Substitutions in a nanobody against a Streptomyces effector-associated domain

The target is an effector-associated domain-containing protein from an unclassified Streptomyces, and the sequence used may be just one domain of it. The site is a mostly helical surface that mixes nonpolar side chains with acidic ones.

Target sequence: MDDRDDDPSLRRGRGRPDHEWQRVVVQALTASPVLADRSARAMLVELVGDVLGRPVHLREQATVPLQFLELVRFCVREDGGLPALAHAVRTVAGDGLTADTVGEQVRKFLEAVAPGRAGER

Starting nanobody, 118 residues: EVQLVESGGGLVQPGGSLRLSCAASDYLFNFLAVGWYRQAPGKGREFVAAISRSSITSYADSVKGRFTISRDNSKNTVYLQMNSLRAEDTAVYYCAAPRRRDYDTYYWGQGTQVTVSS

Co-folded model of the target and the binder:
């Protein structure tokens, strides 16, 4: 049994600052019955921009999952983008598995990259 | 504090119609998207319909063709026209809306009861 309890550098990897959470989010969005509707997806993109107060410009993608990935990556790059995405998903898709999954993954990611900012409001 | 206020619920026979309204308590509140949700006794809250700021609409499959969501920006009000009502539409109906630049706050109304029975 290896004892590493005094090495602070071994604690930096506690979070999951990788891209698997993006795949989980895209899968949840893709599985949503509401977001199977093209109008609902357009509403989602519009609402993300409205909540941010900034335009959302996405390159059109060949498939629905790739289009969701494009939206997720946009939100990663934008200040406040991931919270806006989680909020918008709950509005459009309602309470339920999709909104809860997206919200949880966003919260976990934000905690991993900036501890102490989680639970704002 | 802004509150959303639903109105228009009531008791109606199967096949009847009701029109629900969702208005903000602060008439200066500008809706972004608005969703309607419903909760029957002993069940979770389910999505019914939503309308975006630009009037894009989306509906749950169970209400398509019977319910119409619309908005009147001059009155800062969102409507849910419910036609061909069925017993399974019996629920408390809620409207909810996000607020611009407020990533944590989601405004809900208190709900309005819709009862469909003979």

Residues are numbered sequentially along each chain, not by an antibody scheme. All structures and binding outcomes here are computer predictions, and none was measured. Each design carried substitutions in the binder and was compared with the reference, the best design up to that point, beginning with the starting nanobody.

1. The first design carried p.Ser52Asn/p.Tyr103Phe. Ser52 in CDR2 lay against target Met43 and hydrogen-bonded to target Glu46, while Tyr103 in CDR3 rested on target Val51, Gly80, Pro83 and Ala84. Predicted affinity fell sharply, and no reliable complex emerged. A larger residue at 52 may have crowded the helix, but the two effects could not be separated.

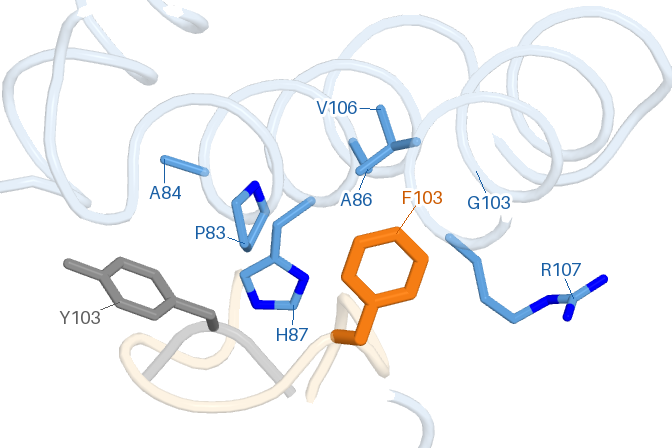
p.Tyr103Phe near target Pro83, Ala84 and His87, with the old side chain gray, the new one orange and target residues blue. The close-ups each come from a single predicted structure, whose polar contacts are dashed; the text goes by what most predictions agree on, which may be fewer bonds.

2. Next came p.Leu32Arg/p.Tyr103Phe/p.Asp104Tyr. Leu32 in CDR1 touched target Leu47 and Asp50, Tyr103 lay on the patch around target Pro83, and Asp104 grazed target His87. Predicted binding was much weaker, with the nanobody's placement uncertain. A charge beside target Leu47 was one possible cause among the three changes.

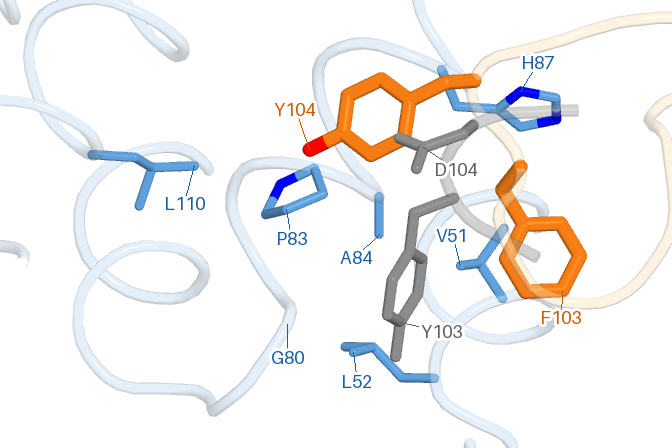
p.Tyr103Phe and p.Asp104Tyr with target Val51, Pro83, Ala84 and His87.

3. On its own, p.Ser52Ile replaced the serine that met target Met43 and Glu46. It was predicted to be severely damaging and gave no dependable binding geometry. Isoleucine cannot hydrogen-bond through its side chain, and its branched bulk probably fitted poorly so close to the helix.

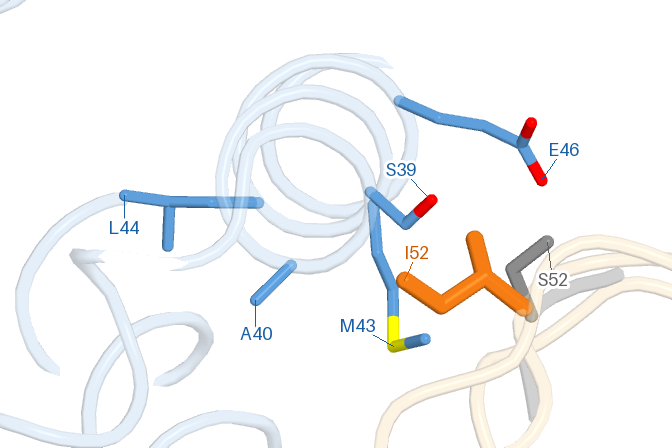
p.Ser52Ile beside target Met43 and Glu46.

4. In p.Ser52Asn/p.Tyr103Ile, the serine bonded to target Glu46 changed along with the ring covering target Val51 and Pro83. The design was predicted to bind far more weakly, and its orientation was unresolved. Every replacement of Ser52 so far had gone this way, although losing the ring could also have mattered.

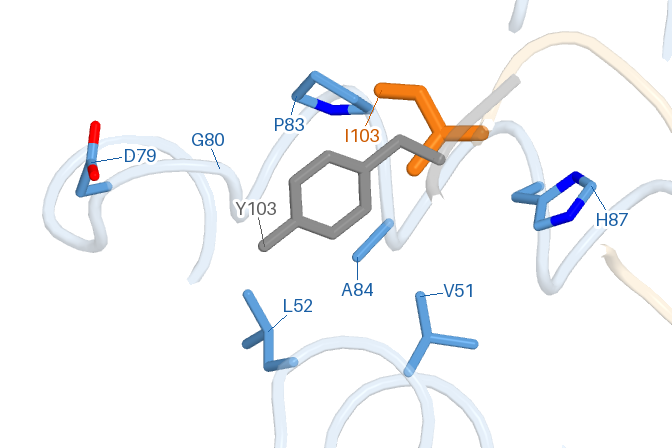
p.Tyr103Ile among target Val51, Gly80, Pro83 and Ala84.

5. The pair p.Pro98Ala/p.Tyr103Phe altered CDR3, where Pro98 pressed on target His87 and Thr91 and Tyr103 lay near target Pro83. Predicted affinity rose, and this became the reference. Ala98 only brushed target His87, but Phe103 lay against that histidine, bonded to it through its backbone, and still touched target Val51 and Pro83. Binder Leu32 also reached the histidine, while binder Tyr106 lost some contact with target Thr91. Removing the rigid proline may have let the loop settle differently.

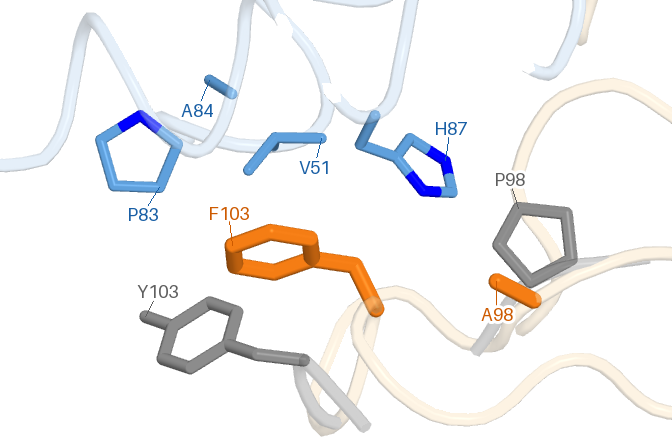
p.Pro98Ala and p.Tyr103Phe with target Val51, Pro83, Ala84 and His87.

6. The substitution p.Leu32His changed a residue now touching target Leu47, Asp50 and His87. It was expected to reduce affinity greatly, and no convincing complex formed. A flat, polar ring probably suited this spot less than an aliphatic chain.

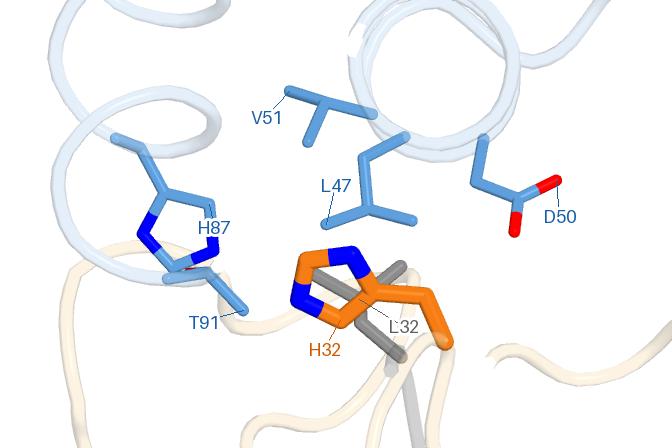
p.Leu32His near target Leu47, Asp50 and His87.

7. Also in CDR1, p.Ala33Phe enlarged a side chain that sat against target Leu47. Predicted affinity dropped steeply, leaving the binding mode uncertain. Both residues are nonpolar, so lack of room was the likely problem.

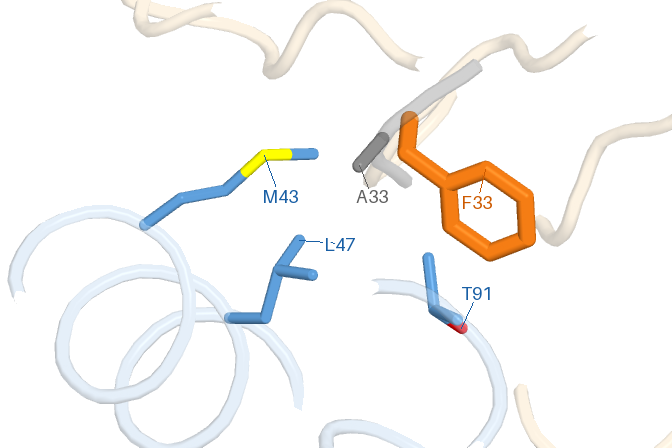
p.Ala33Phe with target Met43, Leu47 and Thr91.

8. This design combined p.Ser52Ala/p.Thr57Ile/p.Phe103Tyr. Ser52 bonded to target Glu46, Thr57 lightly touched target Ser39, Ala40 and Met43, and Phe103 met target Val51, Pro83 and His87. Predicted binding was far weaker, without a trustworthy arrangement. Alanine adds no bulk, which hinted that the Ser52 hydroxyl itself mattered, though the other substitutions clouded that inference.

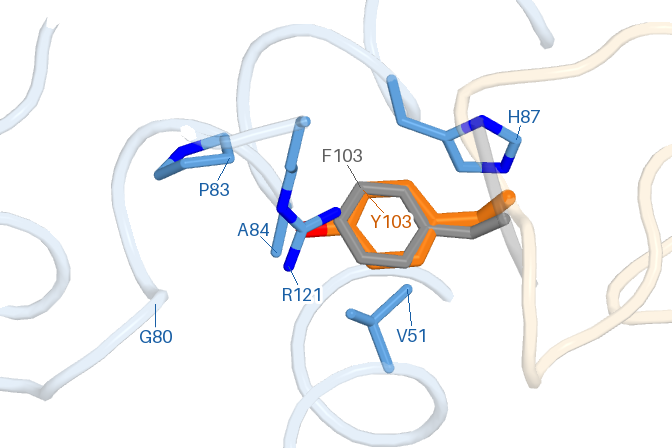
p.Phe103Tyr near target Val51, Pro83 and His87.

9. In p.Ile51Val/p.Ser54Leu/p.Phe103Tyr, binder Ile51 had only skimmed target Met43, Ser54 had bonded to target Glu46 through both backbone and side chain, and Phe103 had rested on target His87. The combination was predicted to be highly damaging, and the nanobody could not be placed reliably. Losing a hydroxyl beside the glutamate was a plausible but unisolated cause.

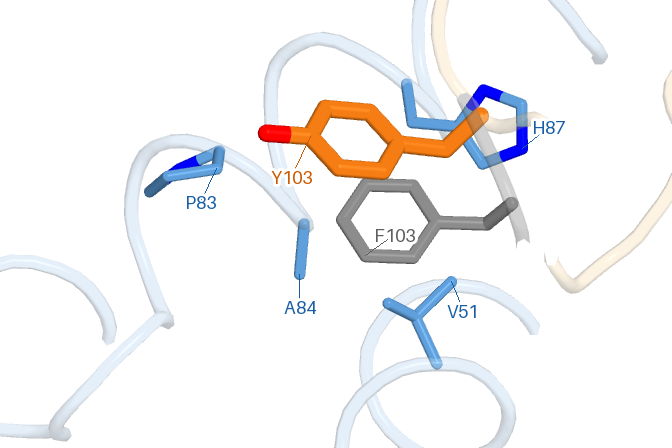
p.Phe103Tyr with target Val51, Pro83, Ala84 and His87.

10. The set p.Leu32Ile/p.Ala33Arg/p.Ile51Tyr changed both CDR1 residues on target Leu47 and a CDR2 residue at the fringe of target Met43. Predicted affinity fell a long way, with no well-defined complex. Arginine at 33 seemed a likely contributor, since phenylalanine had already suggested that space there was scarce.

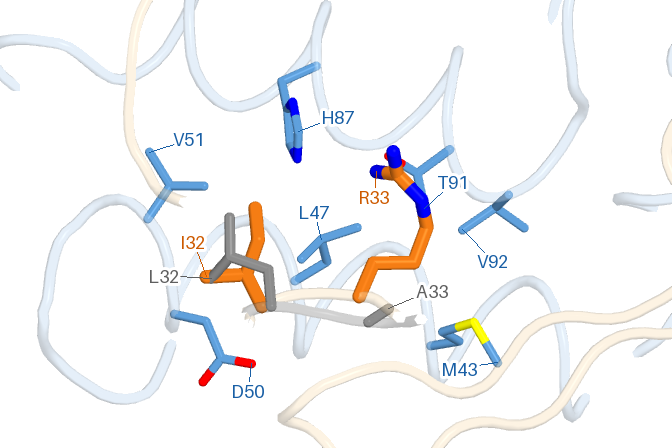
p.Leu32Ile and p.Ala33Arg near target Met43, Leu47 and Asp50.

11. With p.Ala50Phe/p.Ala98Asn, two alanines grew: binder Ala50 lay on target Met43, and Ala98 just reached target His87. The design was predicted to bind much more weakly, and its docking was uncertain. Either larger side chain might have held the surfaces apart.

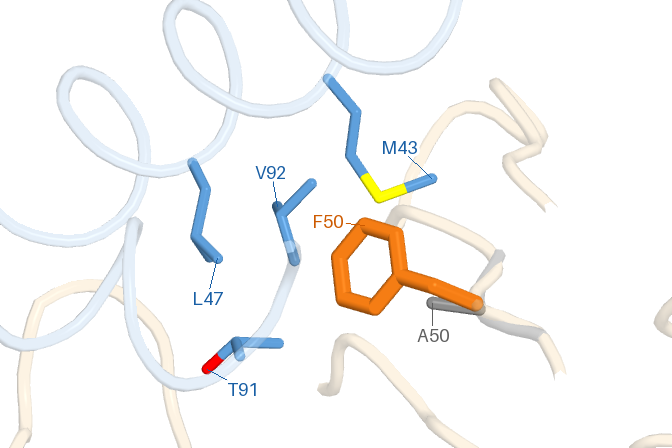
p.Ala50Phe among target Met43, Leu47, Thr91 and Val92.

12. The next pair, p.Ser54Lys/p.Ala98Tyr, replaced a serine bonded to target Glu46 and the alanine near target His87. Predicted binding was much weaker, although a complex could still be modelled. Lys54 kept the backbone bond to the glutamate but formed no salt bridge to replace the hydroxyl's bond. Tyr98 lay on target Val51 and His87, while binder Leu32 lost target Leu47 and His87, and Phe103 lost target Val51. Binder Ile56 and Arg100 gained contacts, but the new ring may have displaced more useful ones.

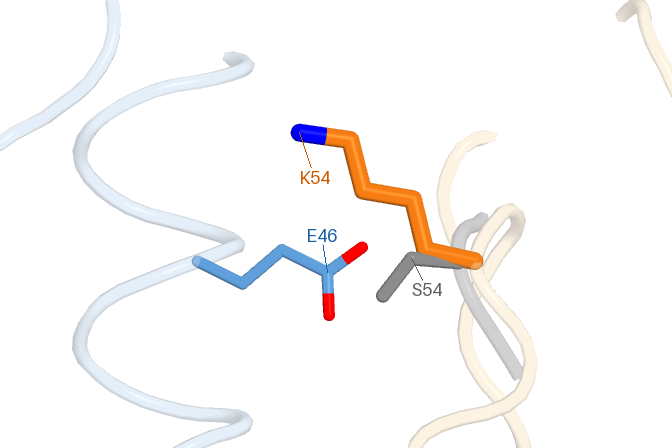
p.Ser54Lys beside target Glu46.

13. Three CDR2 residues changed in p.Ala50Leu/p.Ser52Asp/p.Arg53Phe. Binder Ala50 and Ser52 touched target Met43, Ser52 also bonded to target Glu46, and Arg53 formed a salt bridge with target Asp50. Together they were expected to reduce affinity drastically, and no credible complex resulted. Adding a negative charge while removing a positive one probably ill suited this acidic helix.

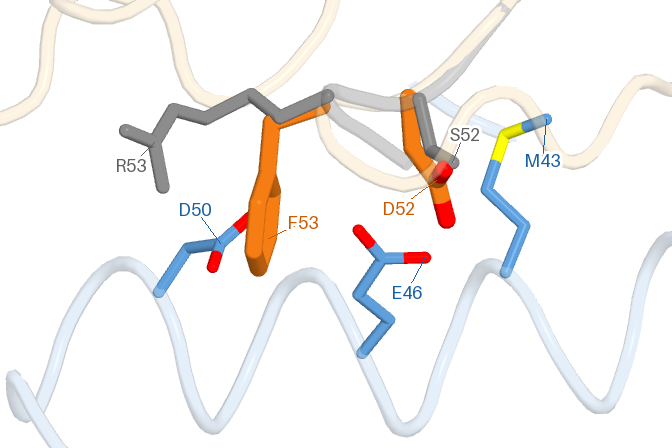
p.Arg53Phe and p.Ser52Asp facing target Met43, Glu46 and Asp50.

14. The reversion p.Ala98Pro restored proline where alanine had made slight contact with target His87. Predicted affinity fell markedly. Pro98 touched target Leu47, His87 and Thr91, and binder Phe103 and Tyr106 gained contacts, while binder Leu32 lost the histidine. The contacts alone did not explain the drop, but this comparison showed that the gain in design 5 depended on Ala98.

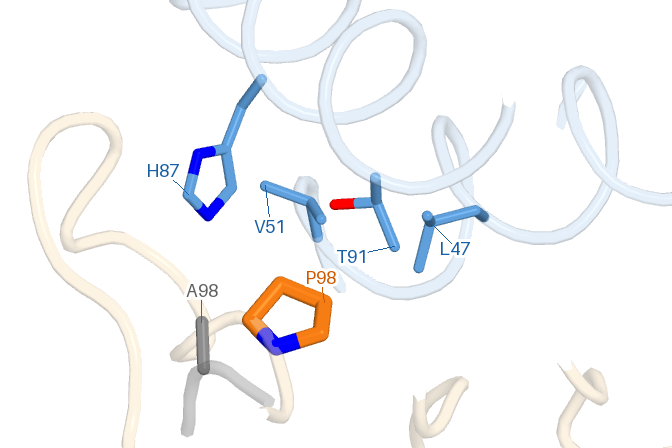
p.Ala98Pro with target Leu47, Val51, His87 and Thr91.

15. The single substitution p.Ala50Lys acted on the small residue facing target Met43. It was predicted to be very damaging, and the nanobody found no consistent position. As with phenylalanine and leucine here, size was a plausible obstacle, perhaps compounded by burying a charge.

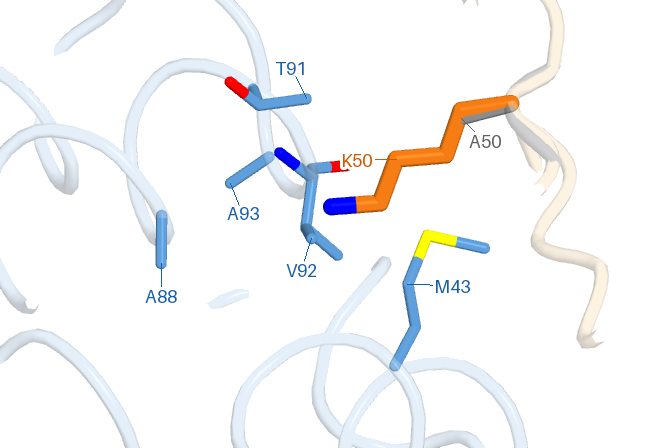
p.Ala50Lys near target Met43, Thr91 and Val92.

16. In p.Ile56Met, the CDR2 residue lying on target Ser39, Ala42 and Met43 lost its branch. The design was predicted to bind more tightly and became the reference. Met56 kept target Ala42 and Met43 but left Ser39, and binder Ala50 lost its contact with the target methionine. These losses did not account for the gain; a chain unbranched near the backbone may simply have fitted more easily.

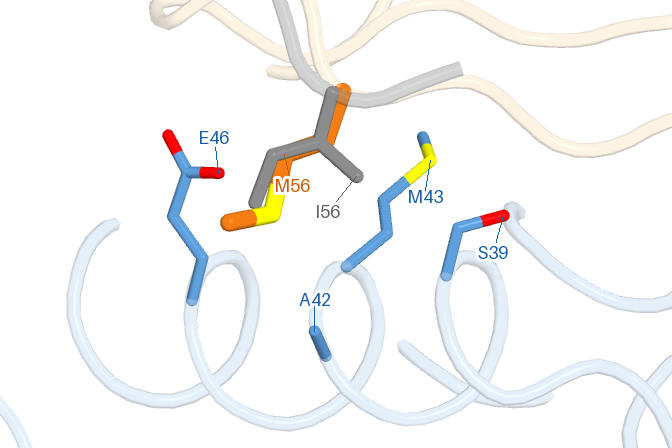
p.Ile56Met against target Ser39, Ala42, Met43 and Glu46.

17. The substitution p.Arg53Tyr removed the arginine paired with target Asp50. Predicted binding was far weaker, with no secure placement on the target. A neutral ring cannot form a salt bridge, so the positive charge was probably important, in keeping with design 13.

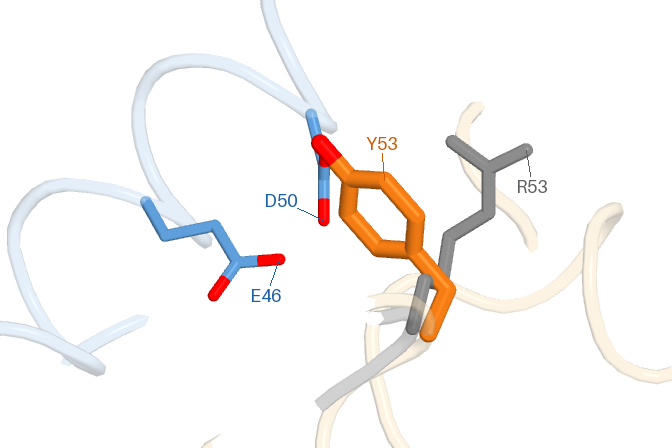
p.Arg53Tyr near target Glu46 and Asp50.

18. Alone this time, p.Phe103Tyr added a hydroxyl to the ring on target Val51, Pro83 and His87. It was predicted to be advantageous and was carried forward. Tyr103 kept target Val51 and His87, including the backbone bond, but left Pro83. Binder Ala50 regained target Met43, and Thr57 formed a backbone bond with target Ala40. The hydroxyl had no evident target partner, so the benefit may have been indirect. The losses in designs 8 and 9 thus probably came from their other substitutions.

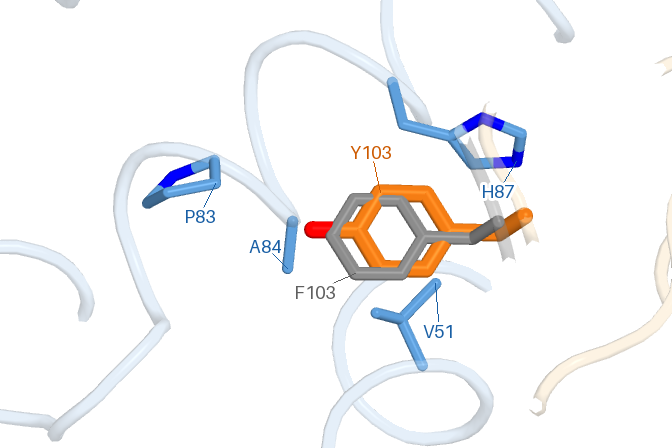
p.Phe103Tyr alongside target Val51, Pro83, Ala84 and His87.

19. This design carried p.Phe29Ser/p.Leu32Ile/p.Met56Asn. Phe29 had no lasting target contact, Leu32 touched target Leu47, Asp50 and His87, and Met56 lay on target Ala42 and Met43. Predicted affinity rose, making this the reference. Ser29 stayed clear of the target, and Ile32 lost only the histidine. Asn56 kept both contacts and added a hydrogen bond to target Glu46. In the binder framework, Asp61 and Lys64 reached target Pro33, and Lys64 also met target Asp37. The added bond may have helped, but no substitution could be credited individually.

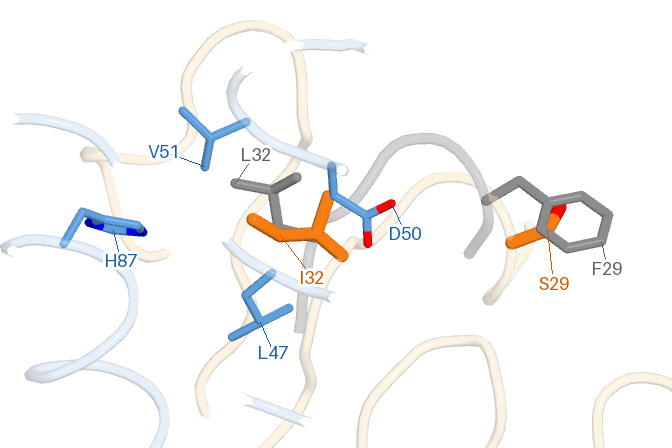
p.Leu32Ile and p.Phe29Ser, with target Leu47, Asp50, Val51 and His87.

Design 19 was the best overall and was predicted to bind far more tightly than the starting nanobody, with a confidently modelled interface. Its net substitutions were p.Phe29Ser/p.Leu32Ile/p.Ile56Asn/p.Pro98Ala.

Final nanobody: EVQLVESGGGLVQPGGSLRLSCAASDYLSNFIAVGWYRQAPGKGREFVAAISRSSNTSYADSVKGRFTISRDNSKNTVYLQMNSLRAEDTAVYYCAAARRRDYDTYYWGQGTQVTVSS

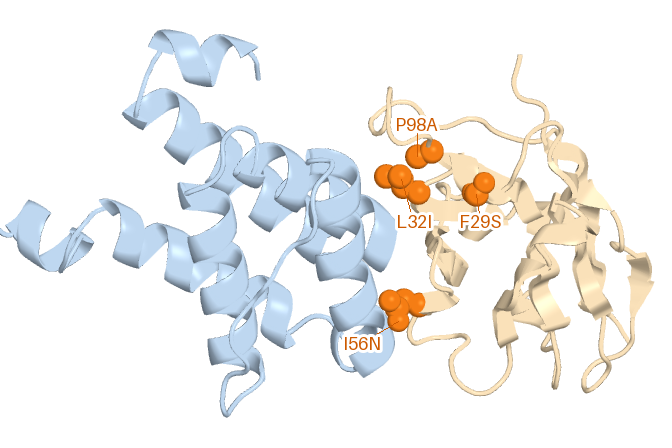
The final complex, with the target pale blue, the binder pale orange and side chains that differ from the start as orange spheres.

The predictions favored small polar binder residues around target Glu46, namely Ser52, Ser54 and, in the best design, Asn56, together with positively charged Arg53 opposite target Asp50. Against target Met43 and Leu47 they favored alanine at binder positions 33 and 50 and an aliphatic leucine or isoleucine at 32. Near target His87 and Val51 they preferred alanine at binder position 98 and an aromatic ring at 103, tyrosine over phenylalanine. Binder Phe47 on target Val34 and Val92, Lys64 paired with target Asp37, and Tyr106 on target His87 and Thr91 also supported the modelled interface, though none was varied.

The predictions argued against enlarging binder positions 33 or 50, replacing Ser52, removing the charge at 53, and placing histidine at 32 or proline at 98. Replacing Ser54 or adding bulk at 98 also looked unfavorable, but these were tried only in combinations.